# Shaping an antibody against a Lactococcus DUF2508 protein

The starting design is an antibody Fv that sits across helices and a loop of a DUF2508 domain-containing protein from Lactococcus. Every structure here is modeled, so read each effect on binding as a prediction, not a measurement.

Target: MSRQEENQKRREYSDRLRQHIASRLNLPECQELRLKIDCLCSRHYAPDSEEARQYIEKAKNYNVKRRLHFIRLYQKRYDELLYKGWEG

Starting design: VH: QITLKESGPTLVKPTQTLTLTCTVSGFSLTDYPVHWIRQPPGKALEWLGVIAYDDDKYYNAAFMSRLTITKDNSKNQVVLTMNNMDPVDTATYYCARDSGPRKVFAYWGQGTLVTVSS VL: DIQMTQSPSSLSASVGDRVTITCKASQDIIIFLAWYQQKPGKAPKLLIYDAYTLHTGVPDRFSGSGYGTDFTFTISSLQPEDIATYFCQQGLDKPLTFGQGTKLEIK

A model of the two together, with the target as the first chain:
Amino acid sequence: MSRQEENQKRREYSDRLRQHIASRLNLPECQELRLKIDCLCSRHYAPDSEEARQYIEKAKNYNVKRRLHFIRLYQKRYDELLYKGWEG
Amino acid sequence: QITLKESGPTLVKPTQTLTLTCTVSGFSLTDYPVHWIRQPPGKALEWLGVIAYDDDKYYNAAFMSRLTITKDNSKNQVVLTMNNMDPVDTATYYCARDSGPRKVFAYWGQGTLVTVSS
Amino acid sequence: DIQMTQSPSSLSASVGDRVTITCKASQDIIIFLAWYQQKPGKAPKLLIYDAYTLHTGVPDRFSGSGYGTDFTFTISSLQPEDIATYFCQQGLDKPLTFGQGTKLEIK
């Protein structure tokens, strides 16, 4: 297999993966987890929904250790949801 | 269209106070934070601090004793004040907006080189 | 503070080559790593965030991977316009910190 053929197969694999993930980004569960992670990562921006406002208020009460714990927990679940159904 | 632009003096003498103004357009300072970041010539970027939508402020501890960030929401201006400048503070100074809570910088000013020299 | 260390410091490659740059964080930053391109005299340009997500409008020859402390940035087929310095940045905890940069030159 030539280098050009290998590069094309890697590009095609990446395109399929990107499209799979893109099809899942708008799922309500994925959107909610993204919002939770975003609010835990930063409280420096104005909330654009009541849901965001509530998550930011909650995040303000967390110490650093608890904040990092939930970021890790939600990011793991988010990645699992994005890759669900992916067959390589 | 989102823009940020730094303005202020380009030459400062040692011990003097630097004041830089970031003028923003295309977004409201009541919605988004603005960060100050500098880059000494040939060196890594250094994060200086951030002012949040609600005027809450966070500073890099390395600069905290001489750094102040303020803003005027109605004028679309964020102001950096740094006291007791030294030649090692020579750098290009940027204001930047993160693209959301992940603290990644999609929007940068063009930067202004500030030289600290006798 | 979380230190970000890039490798290599400089790199020379030919058009069409696969280029790989690594970034190591001194603490677990999960996926909260960004990659930037900076050309002389210009502000950094965001390429990748969350370790592997391409920023809008960025060509798909750019990619990123990694988790925790070890991260990789790849250009699958180097183009002439890719001559620049590349930086990683962690966005997990303040102060936000940047790698020292990798200067990419074309042979």

H: and L: mark the antibody's heavy and light chains, and unprefixed residues belong to the target. Numbering is sequential along each chain.

CDR-H1 and CDR-H2 cradle the target loop from His44 to Pro47, while CDR-H3 reaches Asp38 and Cys41. The light chain lays hydrophobic side chains against the helix bearing Leu68 and Ile71, with salt bridges to Arg67 and Arg72. Each mutant is made from and compared with the template, the best design so far.

## 1. What does H:D31K/L:L92I do?

Result: The pair is predicted to be helpful and becomes the template. H:Lys31 keeps the aspartate's backbone hydrogen bond to Ala46 and adds packing there. L:Ile92 rests on Leu68 as leucine does, but its backbone also bonds to Arg67. Elsewhere, H:Val50 meets His44 and H:Asp54 forms a salt bridge with Lys60. The fit seems closer, though neither mutation can be credited alone.

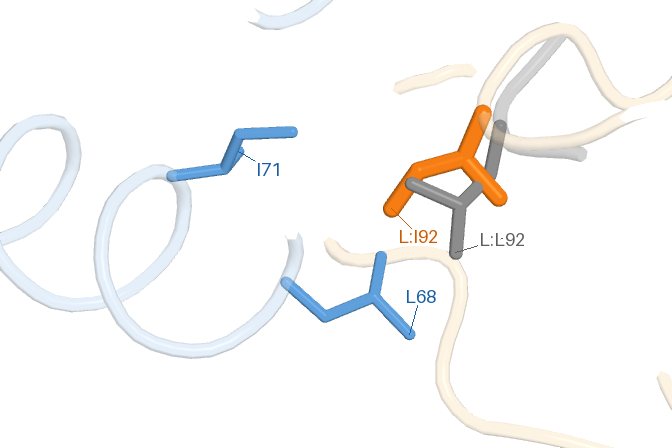
L:L92I beside Leu68 and Ile71, with the old side chain gray, the new one orange and target residues blue. Each close-up shows one of several predicted models, with close polar atoms joined by dashes; only those that persist from model to model count as bonds in the text.

## 2. How does H:D56Y/L:I92Y fare?

Result: This mutant is predicted to be harmful. H:Tyr56 lies against Arg43 and His44, where aspartate only grazes Lys60, and H:Asp54 pairs with Arg43. However, H:Tyr58 leaves His44, and L:Tyr92 keeps Leu68 but loses the backbone bond to Arg67. These losses may outweigh the gains.

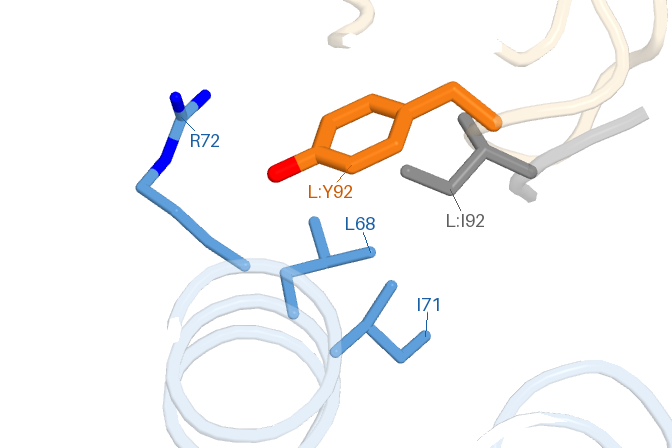
L:I92Y with Leu68, Ile71 and Arg72.

## 3. What follows from H:P33Y/L:F32A?

Result: Together they are predicted to be very harmful. In the template, H:Pro33 nestles against His44 and Tyr45, and L:Phe32 covers Ile37, Cys41 and Ile71. The mutant cannot be placed reliably, so crowding at the loop and lost hydrophobic cover are only possible explanations.

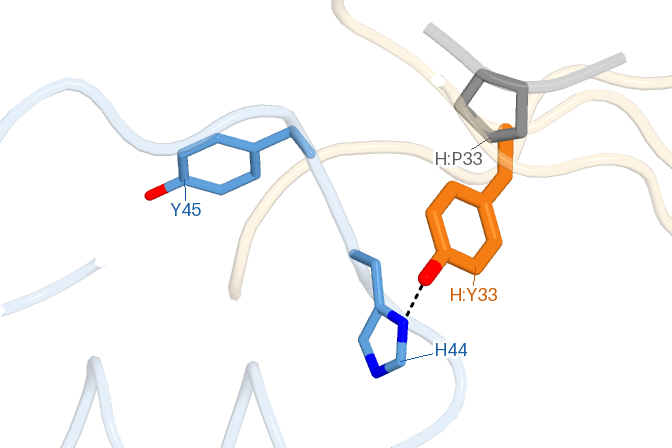
H:P33Y with His44 and Tyr45.

## 4. What about H:G100Q/L:I92E?

Result: The effect is predicted to be very harmful. H:Gly100 only brushes Tyr45 beforehand, while L:Ile92 contacts Arg67 and Leu68. No dependable pose emerges afterward. Glutamine may restrict CDR-H3, or glutamate's charge may sit poorly against nonpolar Leu68.

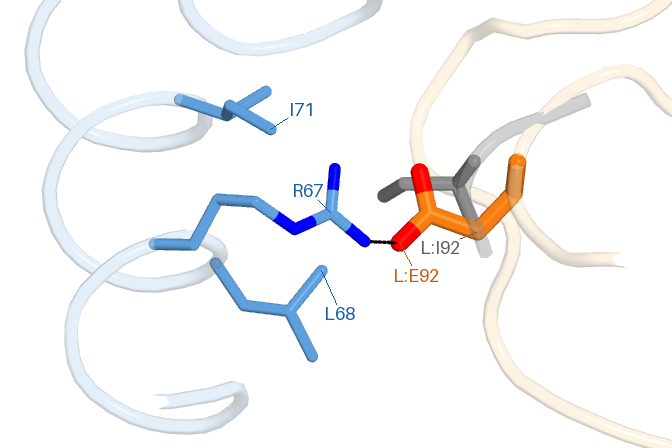
L:I92E with Arg67, Leu68 and Ile71.

## 5. What is the effect of H:Y32F?

Result: The mutation is predicted to be harmless, ranking about level, and the template stays. Phenylalanine leans on Tyr45, which tyrosine scarcely reaches. The hydroxyl seems dispensable at this CDR-H1 position, yet the closer contact brings no clear benefit.

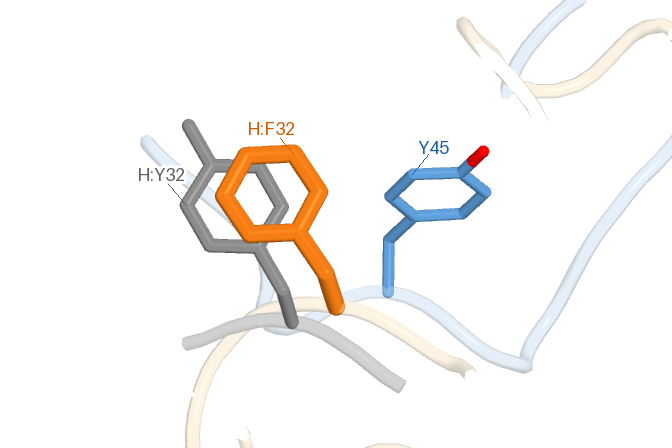
H:Y32F with Tyr45.

## 6. How does H:V50Y/L:I30W compare?

Result: Combining them is predicted to be very harmful. The template's H:Val50 touches His44, and L:Ile30 fits against Ile71, Arg72 and Gln75. Large rings may overfill either space, but the mutant's placement is too uncertain to tell.

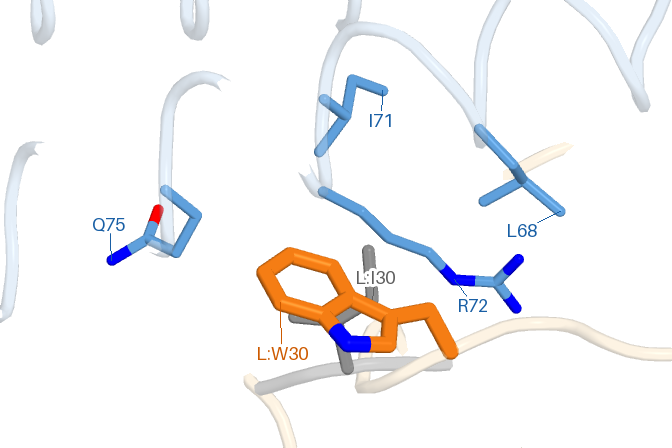
L:I30W with Leu68, Ile71, Arg72 and Gln75.

## 7. What does H:Y58L do?

Result: Leucine here is predicted to be harmful. H:Tyr58 in CDR-H2 presses against His44, whereas leucine finds no lasting target contact. A new contact between H:Lys103 and Ser42 does not compensate, suggesting that the aromatic ring's reach and flat face matter.

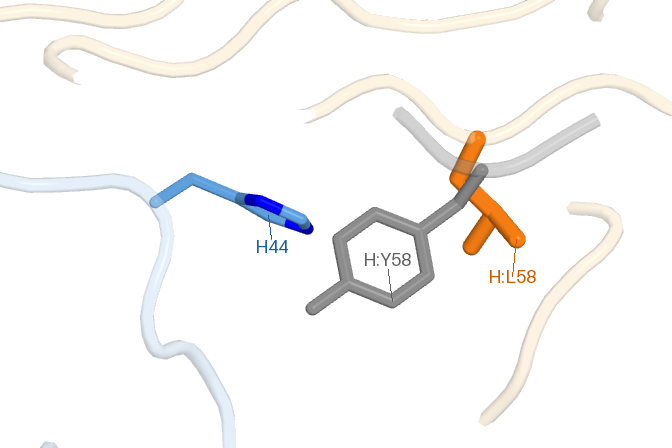
H:Y58L with His44.

## 8. What happens with H:A52L/H:Y58N?

Result: The pair is predicted to be harmful. H:Leu52 keeps alanine's contact with His44, but H:Asn58 hardly reaches that histidine. H:Val50 also loses His44, and the salt bridge from H:Asp54 to Lys60 disappears. Looser packing around His44 would fit both this mutant and the previous one.

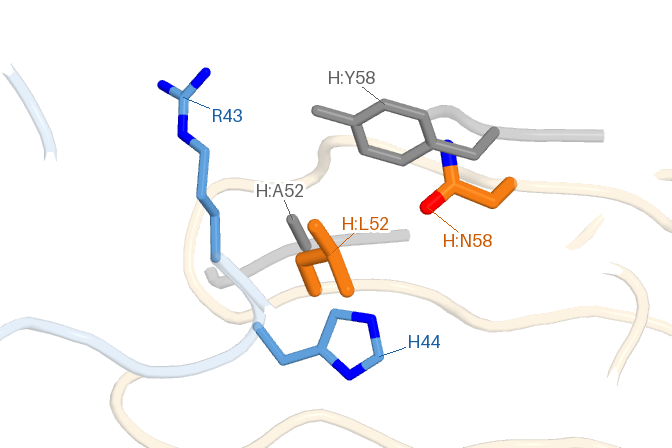
H:A52L/H:Y58N with Arg43 and His44.

## 9. How does H:Y53K/H:D98F fare?

Result: These mutations are predicted to be very harmful. In the template, H:Tyr53 spans His44 through Pro47 and bonds to His44 backbone to backbone, while H:Asp98 has no consistent target contact. The mutant gives no trustworthy pose. Lysine may lack the ring's broad surface, or phenylalanine may disturb CDR-H3.

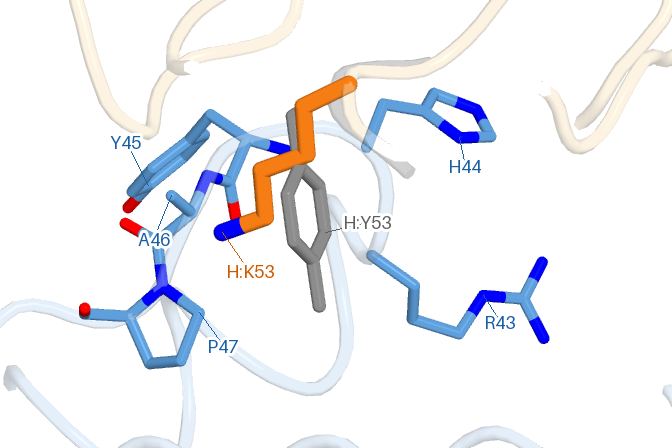
H:Y53K overlaid on the template's pose, with Arg43 through Pro47.

## 10. What about H:Y53D/L:I92F?

Result: This combination is predicted to be very harmful. A short, charged side chain replaces the ring lying along the target loop, and a ring replaces the isoleucine beside Leu68. Either could spoil the fit, and the new contacts cannot be modeled with confidence.

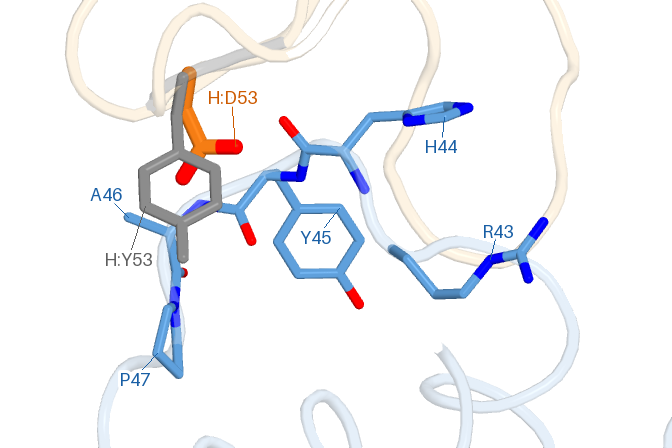
H:Y53D overlaid on the template's pose, with Arg43 through Pro47.

## 11. What follows from H:P33S/H:Y53D?

Result: The mutant is predicted to be very harmful. Both original residues lie against His44 and Tyr45, so small polar replacements plausibly remove shared packing, although no reliable pose confirms this. Every replacement of H:Tyr53 so far has a companion mutation, leaving its own share uncertain.

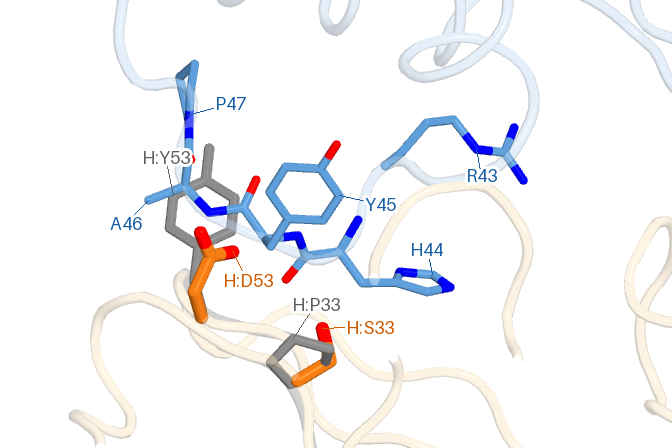
H:P33S/H:Y53D overlaid on the template's pose, with Arg43 through Pro47.

## 12. What is the effect of H:P33G?

Result: Glycine is predicted to be helpful and joins the template. Proline's packing against His44 and Tyr45 gives way to a hydrogen bond between the backbones of H:Gly33 and His44. The backbone of H:Gly100 also bonds to Ser42, and H:Lys103 meets His44.

Unlike proline, glycine has a backbone NH to donate, and lacking a side chain may let it approach closely. Tyrosine and serine also have that NH, but their size or companion mutations could mask any benefit.

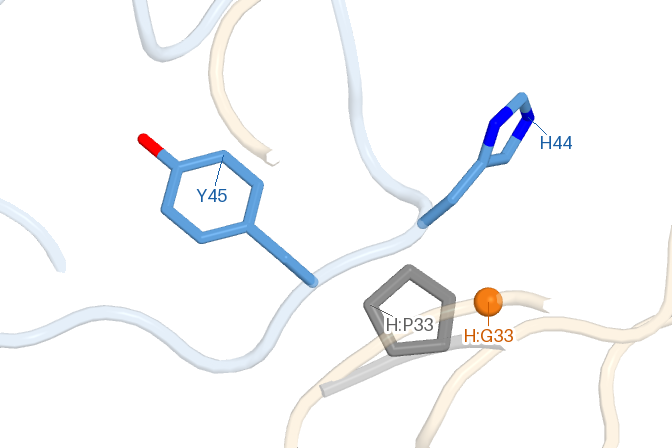
H:P33G with His44 and Tyr45.

## 13. How does H:Y32N/H:P101D compare?

Result: Together they are predicted to be very harmful. H:Asn32, like the tyrosine, only skims Tyr45. H:Pro101 rests on Asp38 and Tyr45, whereas H:Asp101 gains a salt bridge to Arg34 but presses a negative charge against Asp38. Repulsion and the loss of proline's rigidity are plausible causes, though neither mutation is isolated.

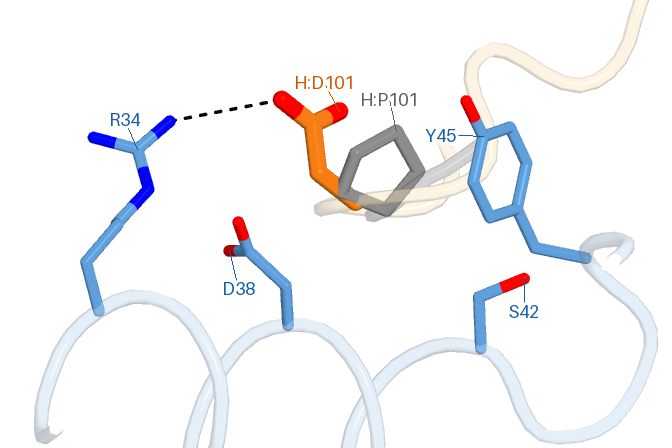
H:P101D with Arg34, Asp38, Ser42 and Tyr45.

## 14. What happens with H:K31D/L:F32Y?

Result: The change is predicted to be harmful. H:Asp31 retains the backbone bond to Ala46 but loses lysine's packing. L:Tyr32 keeps Cys41 and Ile71 while trading phenylalanine's contact with Ile37 for a hydrogen bond to Gln75. Lost packing at either site may cost more than this polar contact returns.

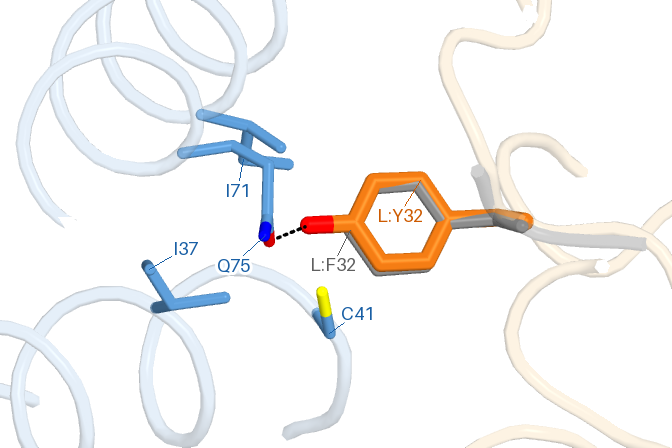
L:F32Y with Ile37, Cys41, Ile71 and Gln75.

## 15. What does H:K103P/L:Y52L do?

Result: The pair is predicted to be helpful and is kept. H:Lys103 bonds to the Cys41 backbone and touches His44, but sits near positively charged Arg67. Proline merely grazes Cys41. In CDR-L2, leucine swaps tyrosine's faint contact with Asp79 for one with Tyr83, and elsewhere L:Phe32 gains Gln75. Reduced repulsion or a stiffer CDR-H3 could explain the gain, but either mutation may contribute.

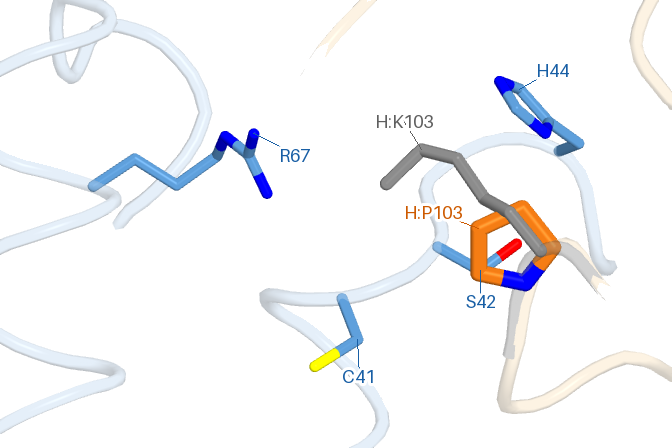
H:K103P with Cys41, Ser42, His44 and Arg67.

## The resulting design

The best design carries H:D31K/H:P33G/H:K103P/L:Y52L/L:L92I. It is predicted to be far better than the start, with moderate confidence in its modeled interface.

Final design: VH: QITLKESGPTLVKPTQTLTLTCTVSGFSLTKYGVHWIRQPPGKALEWLGVIAYDDDKYYNAAFMSRLTITKDNSKNQVVLTMNNMDPVDTATYYCARDSGPRPVFAYWGQGTLVTVSS VL: DIQMTQSPSSLSASVGDRVTITCKASQDIIIFLAWYQQKPGKAPKLLIYDALTLHTGVPDRFSGSGYGTDFTFTISSLQPEDIATYFCQQGIDKPLTFGQGTKLEIK

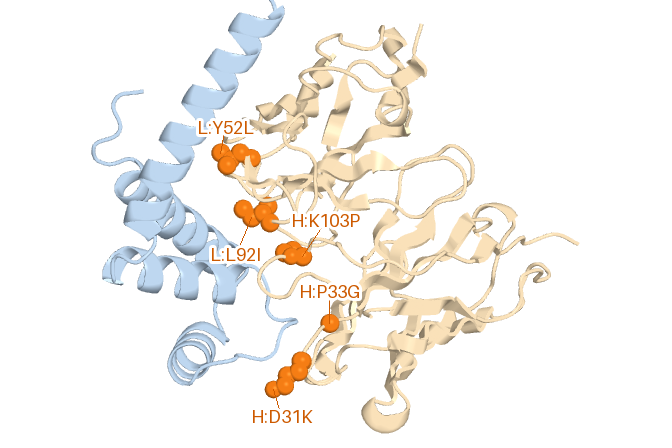
The final complex, with the target pale blue, the binder pale orange and side chains that differ from the start as orange spheres.

## What this target wants

The predictions favor a close fit around the loop from His44 to Pro47. Single mutations support tiny H:Gly33 for backbone pairing and aromatic H:Tyr58 against His44. Paired mutations suggest keeping the ring of H:Tyr53 along the loop, with compact H:Val50 and H:Ala52 nearby, and H:Lys31 at Ala46.

On the helices, the models favor hydrophobic L:Ile30, L:Phe32 and L:Ile92 over the patch formed by Ile37, Leu68 and Ile71. Complementary charges border it, though none is tested by mutation: H:Arg102 with Asp38, L:Asp28 with Arg72 and L:Asp93 with Arg67.

The predictions lean against an acid at H:101 beside Asp38, a positive charge at H:103 near Arg67, bulky rings at H:50, L:30 or L:92, and an acid at L:92. These cautions all come from paired mutations, so each remains an inference.